# A nanobody against an SRPBCC family protein

A phenylalanine on a loop of the target, an SRPBCC family protein from Acidobacteriota, nestles among the side chains of the starting nanobody. Beside it lies a hydrophobic patch, followed by a helical face bearing charged residues. All structures and binding effects here come from calculation, not experiment.

Target: MFRVRTLYNGQVEVKTSAERVREFFGDVRNFVELMPGVESITNEDGGVRRWSIRADLPFLNSMRATFAVRQTCNDSERIEWSPAENEKKNLLRYAATFKDRGSQVLISIEQRIELRRQHARELHMLAGLIGEERISHEMQKRVHEMMRTFLKRARTKLEGDE

Starting nanobody: QVQLVESGGGLAQAGGSLRLSCAASGRTSGIYVSAWFRQPPGKEREFVAAGNFGLGLTYYADSVKGRFTISRDNAKNTVYLQMNSLKPEDTAVYYCAALVPGDRGDGELIPYWGQGTQVTVSS

Numbering runs sequentially along each chain, not by an antibody scheme. Every replacement is made in the nanobody, on the current lead, which is initially the starting design.

## Trial 1: threonine at 32, tyrosine at 108

With threonine in place of Tyr32 and tyrosine in place of Glu108, predicted affinity falls steeply. In the lead, CDR1's Tyr32 lies against target Ile130 and Arg134 and hydrogen-bonds to the Ile130 backbone, while CDR3's Glu108 forms a salt bridge with target Lys141. The variant cannot be placed reliably, but threonine lacks the ring's reach and tyrosine lacks the charge.

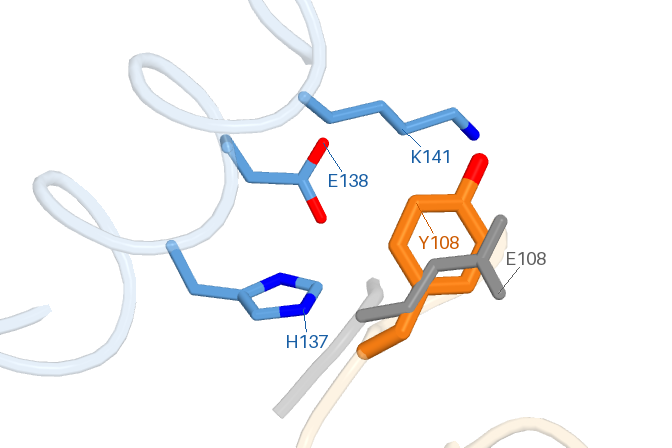
Tyrosine in place of Glu108, overlaid on the lead's pose near target His137, Glu138 and Lys141, with the old side chain gray, the new orange and the target blue. These views use one predicted model apiece and draw its polar contacts as dashes; the text counts only contacts that most of the models share.

## Trial 2: serine at 99, asparagine at 109

Serine in place of Leu99 and asparagine in place of Leu109 are predicted to diminish binding. These CDR3 leucines cover target Phe59 and Ile130, and target Arg134, respectively. The new pose is uncertain, but small polar groups probably shield those surfaces poorly.

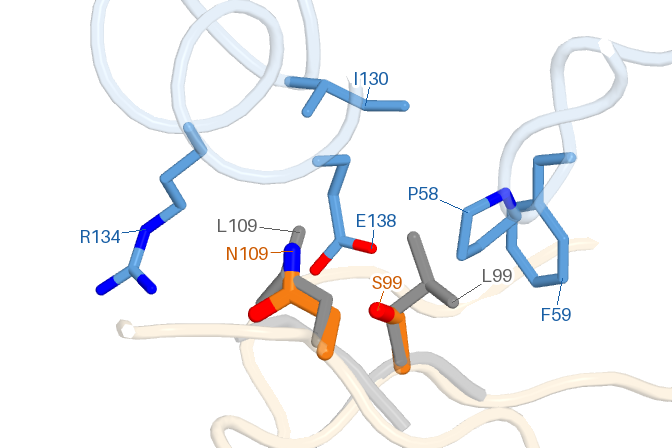
Ser99 and Asn109 overlaid on the lead's pose, near target Phe59, Ile130, Arg134 and Glu138.

## Trial 3: phenylalanine at 59, valine at 111

Predicted affinity falls with phenylalanine in place of Tyr59 and valine in place of Pro111. CDR2's Tyr59 rests on target Met125, Leu126, Gly128 and Leu129; CDR3's Pro111 only grazes target Phe59. Without a dependable pose, these contacts leave the loss unexplained.

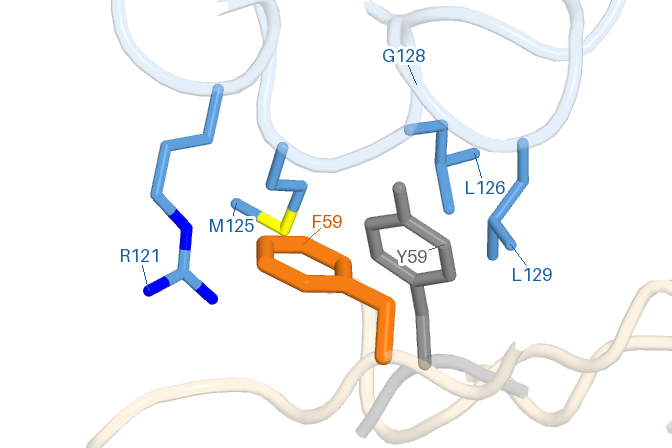
Phenylalanine in place of Tyr59, beside target Met125, Leu126 and Leu129.

## Trial 4: tryptophan at 50, leucine at 59

Tryptophan in place of Ala50, with leucine in place of Tyr59, is predicted to diminish binding greatly. CDR2's Ala50 already touches target Leu129, so a large indole may crowd the patch, though the variant's arrangement is unresolved.

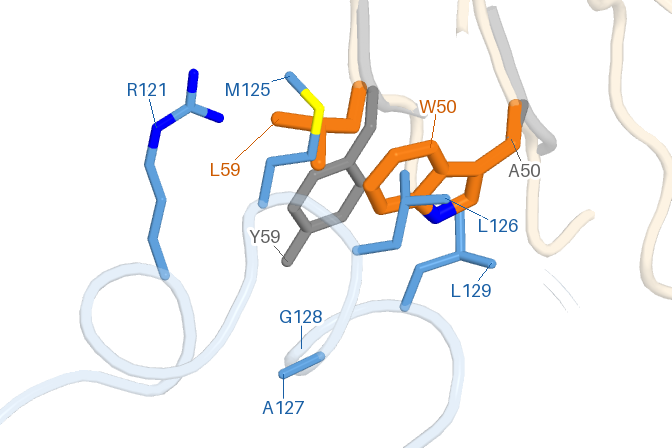
Trp50 and Leu59 overlaid on the lead's pose, near target Met125, Leu126 and Leu129.

## Trial 5: valine at 99, serine at 107

Given valine in place of Leu99 and serine in place of Gly107, predicted affinity falls. No reliable pose emerges. Shorter valine may fail to span target Phe59 and Ile130. CDR3's Gly107 bonds to target Arg134 through its backbone, so serine's effect is hard to infer.

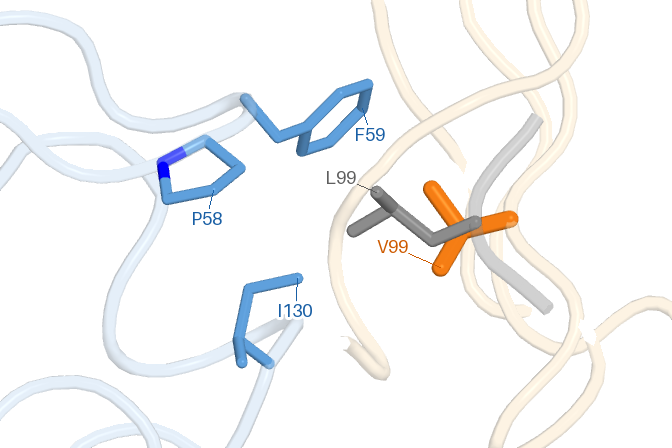
Valine in place of Leu99, near target Pro58, Phe59 and Ile130.

## Trial 6: glycine at 32, glutamine at 50, aspartate at 59

Glycine in place of Tyr32, glutamine in place of Ala50 and aspartate in place of Tyr59 bring a large fall in predicted affinity. The new contacts are unknown, but the ring against target Ile130 and Arg134 is gone, and polar groups occupy positions that faced hydrophobic target Leu129.

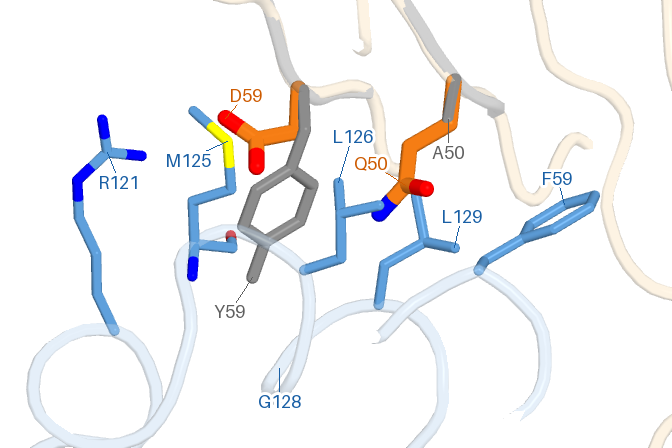
Gln50 and Asp59 overlaid on the lead's pose, near target Met125, Leu126 and Leu129.

## Trial 7: isoleucine at 98, tyrosine at 99

Isoleucine in place of Ala98 and tyrosine in place of Leu99 are predicted to diminish binding sharply. Ala98 brushes target Phe59, and Leu99 sits against it. The pose is unsettled, but added bulk may leave that ring too little room.

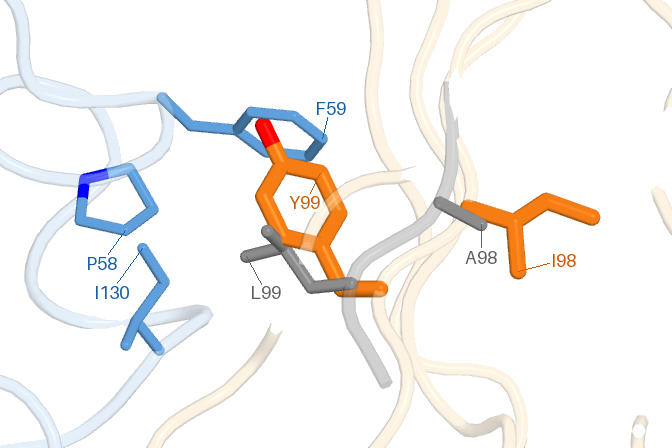
Ile98 and Tyr99 overlaid on the lead's pose, near target Pro58, Phe59 and Ile130.

## Trial 8: tyrosine at 52, isoleucine at 99, alanine at 101

Predicted affinity falls far with tyrosine in place of Asn52, isoleucine in place of Leu99 and alanine in place of Pro101. CDR2's Asn52 and CDR3's Pro101 only skim target Leu129 and Arg134, respectively. Isoleucine's earlier branch point may fit target Phe59 poorly, although no trustworthy pose confirms this.

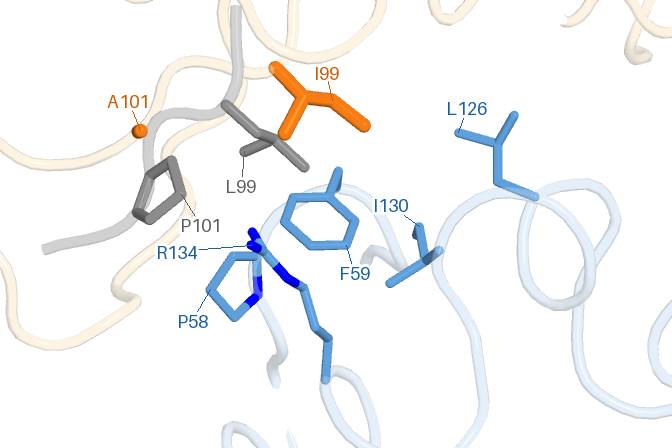
Ile99 and Ala101, with target Phe59, Ile130 and Arg134.

## Trial 9: asparagine at 51, phenylalanine at 59, valine at 109

Asparagine in place of Gly51, phenylalanine in place of Tyr59 and valine in place of Leu109 are predicted to diminish binding. CDR2's Gly51 lies at the edge of target Leu129, while Leu109 covers target Arg134 and bonds through its backbone to target Glu138. Crowding at 51 or lost reach at 109 could contribute, but the pose is uncertain.

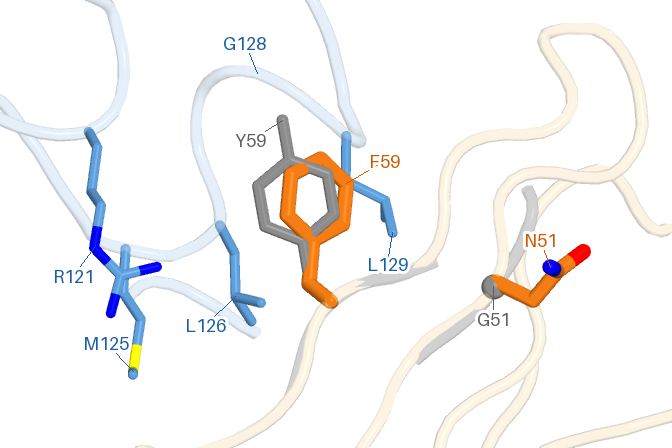
Asn51 and Phe59 of the nanobody overlaid on the lead's pose, near target Leu126, Gly128 and Leu129.

## Trial 10: alanine at 33, asparagine at 99

With alanine in place of Val33 and asparagine in place of Leu99, predicted affinity falls. CDR1's Val33 bridges target Phe59 and Leu129, and Leu99 also meets that phenylalanine. The variant has no clear pose, but both replacements probably thin the ring's hydrophobic enclosure.

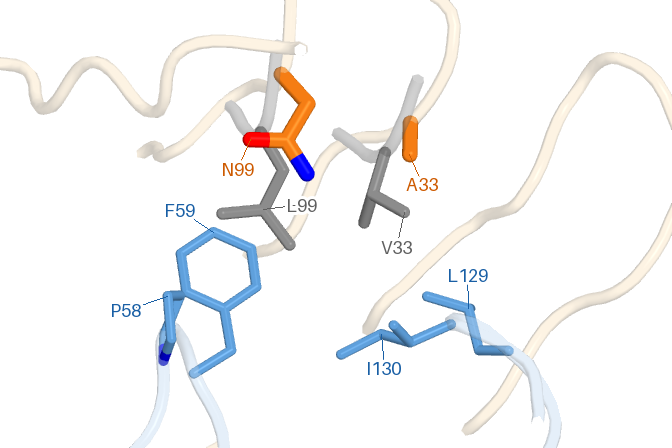
Ala33 and Asn99 overlaid on the lead's pose, near target Phe59, Leu129 and Ile130.

## Trial 11: glutamine at 35, methionine at 59, leucine at 106

Glutamine in place of Ala35, methionine in place of Tyr59 and leucine in place of Asp106 are predicted to diminish binding severely. In the lead, CDR1's Ala35 touches target Phe59, and CDR3's Asp106 meets target His137. A long polar side chain may intrude on the phenylalanine's space, though the variant cannot be positioned reliably.

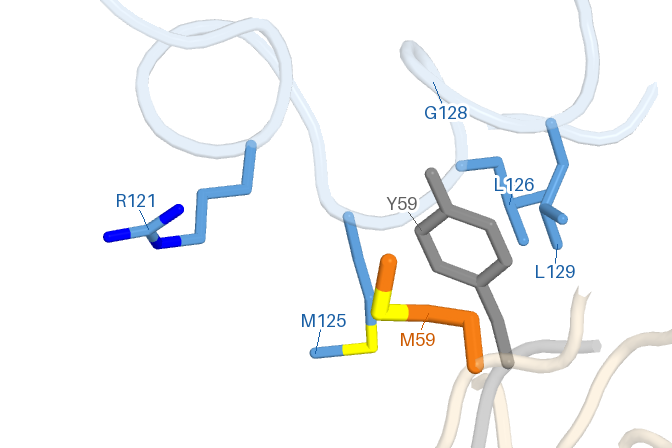
Methionine in place of Tyr59, near target Met125, Leu126 and Leu129.

## Trial 12: methionine at 59, isoleucine at 102

With methionine in place of Tyr59 and isoleucine in place of Gly102, predicted affinity rises. Met59 keeps only target Leu126 of the tyrosine's partners, and CDR3 position 102 makes no lasting contact before or after. Elsewhere, Glu108 gains packing against target Lys141, while Gly107 loses its hydrogen bond to target Arg134.

These contacts do not readily explain the gain. Met59 is evidently tolerated, which suggests that its companions account for the loss in trial 11. This variant becomes the current lead.

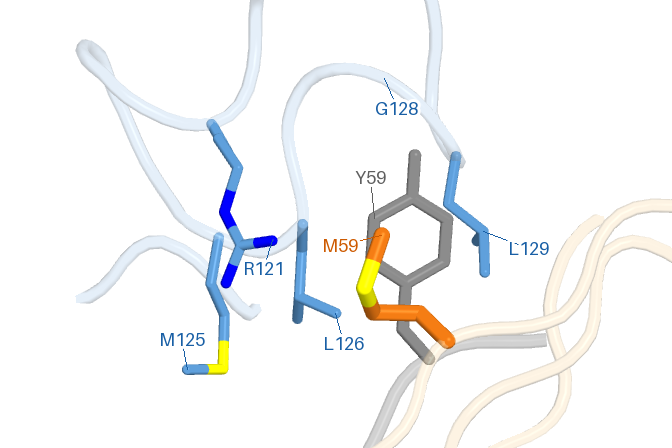
Methionine in place of Tyr59, beside target Met125, Leu126 and Leu129.

## Trial 13: leucines at 101 and 107

Leucine in place of Pro101 and leucine in place of Gly107 are predicted to boost binding. Both original residues only graze the target's helix. Leu101 now lies against target Arg134, whose hydrocarbon stem suits a nonpolar partner, and Leu107's backbone hydrogen-bonds to target His137. Either could contribute, and both are carried forward.

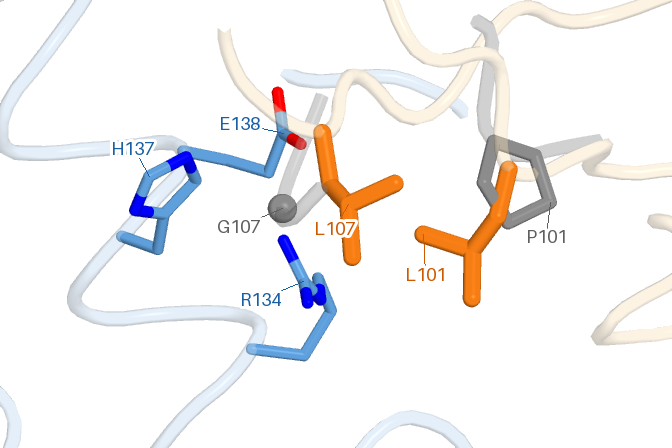
Leu101 and Leu107, with target Arg134, His137 and Glu138.

## Trial 14: lysine at 57, asparagine at 97 and 101

Predicted affinity falls steeply with lysine in place of Leu57, asparagine in place of Ala97 and asparagine in place of Leu101. CDR2's Leu57 brushes target Gly128 and Leu129, CDR3's Ala97 touches target Phe59, and Leu101 covers target Arg134. The pose is indeterminate, but polar groups probably suit these nonpolar contacts poorly.

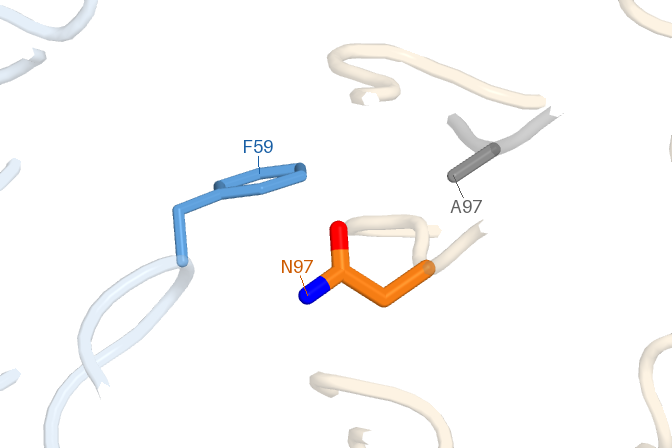
Asparagine in place of Ala97, beside target Phe59.

## Trial 15: asparagine at 34, arginine at 52, aspartate at 111

Asparagine in place of Ser34, arginine in place of Asn52 and aspartate in place of Pro111 are predicted to boost binding. In the current lead, Asn52 touches target Leu129 and hydrogen-bonds to its backbone. Arg52 keeps both contacts and adds a bond to the target's Ile130 backbone, plausibly because it is longer and richer in donors.

Asp111 meets target Pro58 and Phe59, where proline rested against Pro58 alone. CDR1 position 34 has no persistent contact either way. All three replacements are kept, their separate effects unknown.

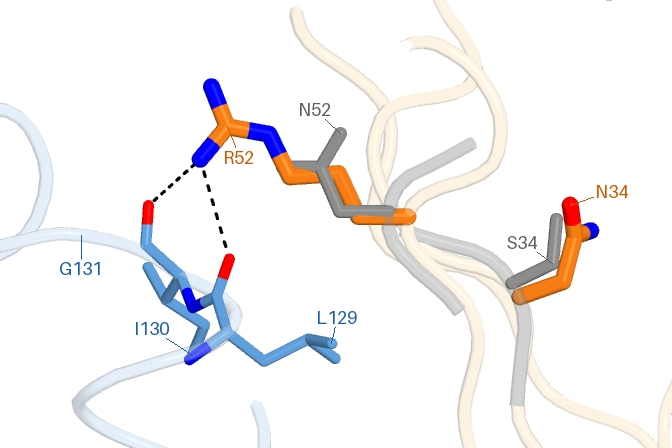
Asn34 and Arg52, with target Leu129, Ile130 and Gly131.

## The resulting design

The best design is that of trial 15, carrying Asn34, Arg52, Met59, Leu101, Ile102, Leu107 and Asp111. Its predicted affinity is far above the starting design's, with moderate confidence in the modelled interface.

Final nanobody: QVQLVESGGGLAQAGGSLRLSCAASGRTSGIYVNAWFRQPPGKEREFVAAGRFGLGLTMYADSVKGRFTISRDNAKNTVYLQMNSLKPEDTAVYYCAALVLIDRGDLELIDYWGQGTQVTVSS

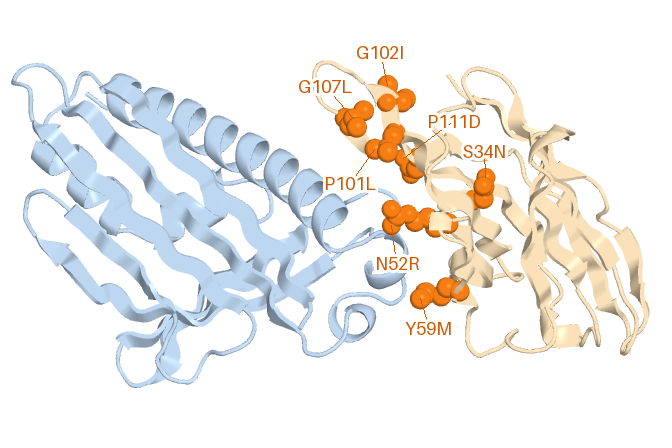
The final complex, target pale blue and nanobody pale orange, with side chains that differ from the start as orange spheres.

## What this target wants

The predictions favor a snug hydrophobic enclosure for target Phe59, built from the nanobody's Val33, Ala35, Phe37, Ala97, Leu99 and Trp113. Every variant that replaces Leu99 fares worse, although none replaces it alone.

At the neighboring patch, they favor nonpolar Phe47 and Met59 against target Met125 and Leu126, Tyr32's ring against target Ile130 and Arg134, and a long donor, Arg52, reaching the target backbone at Leu129 and Ile130.

Along the target's helix, they favor leucines at nanobody positions 101 and 109 over Arg134, with backbone hydrogen bonds from Leu107 and Leu109. The nanobody's acidic Asp106 and Glu108 lie by target His137 and Lys141.

The combined replacements argue against stripping away Tyr32's ring, or putting bulky or polar groups at nanobody positions 35, 50 and 97, where alanines already touch the target.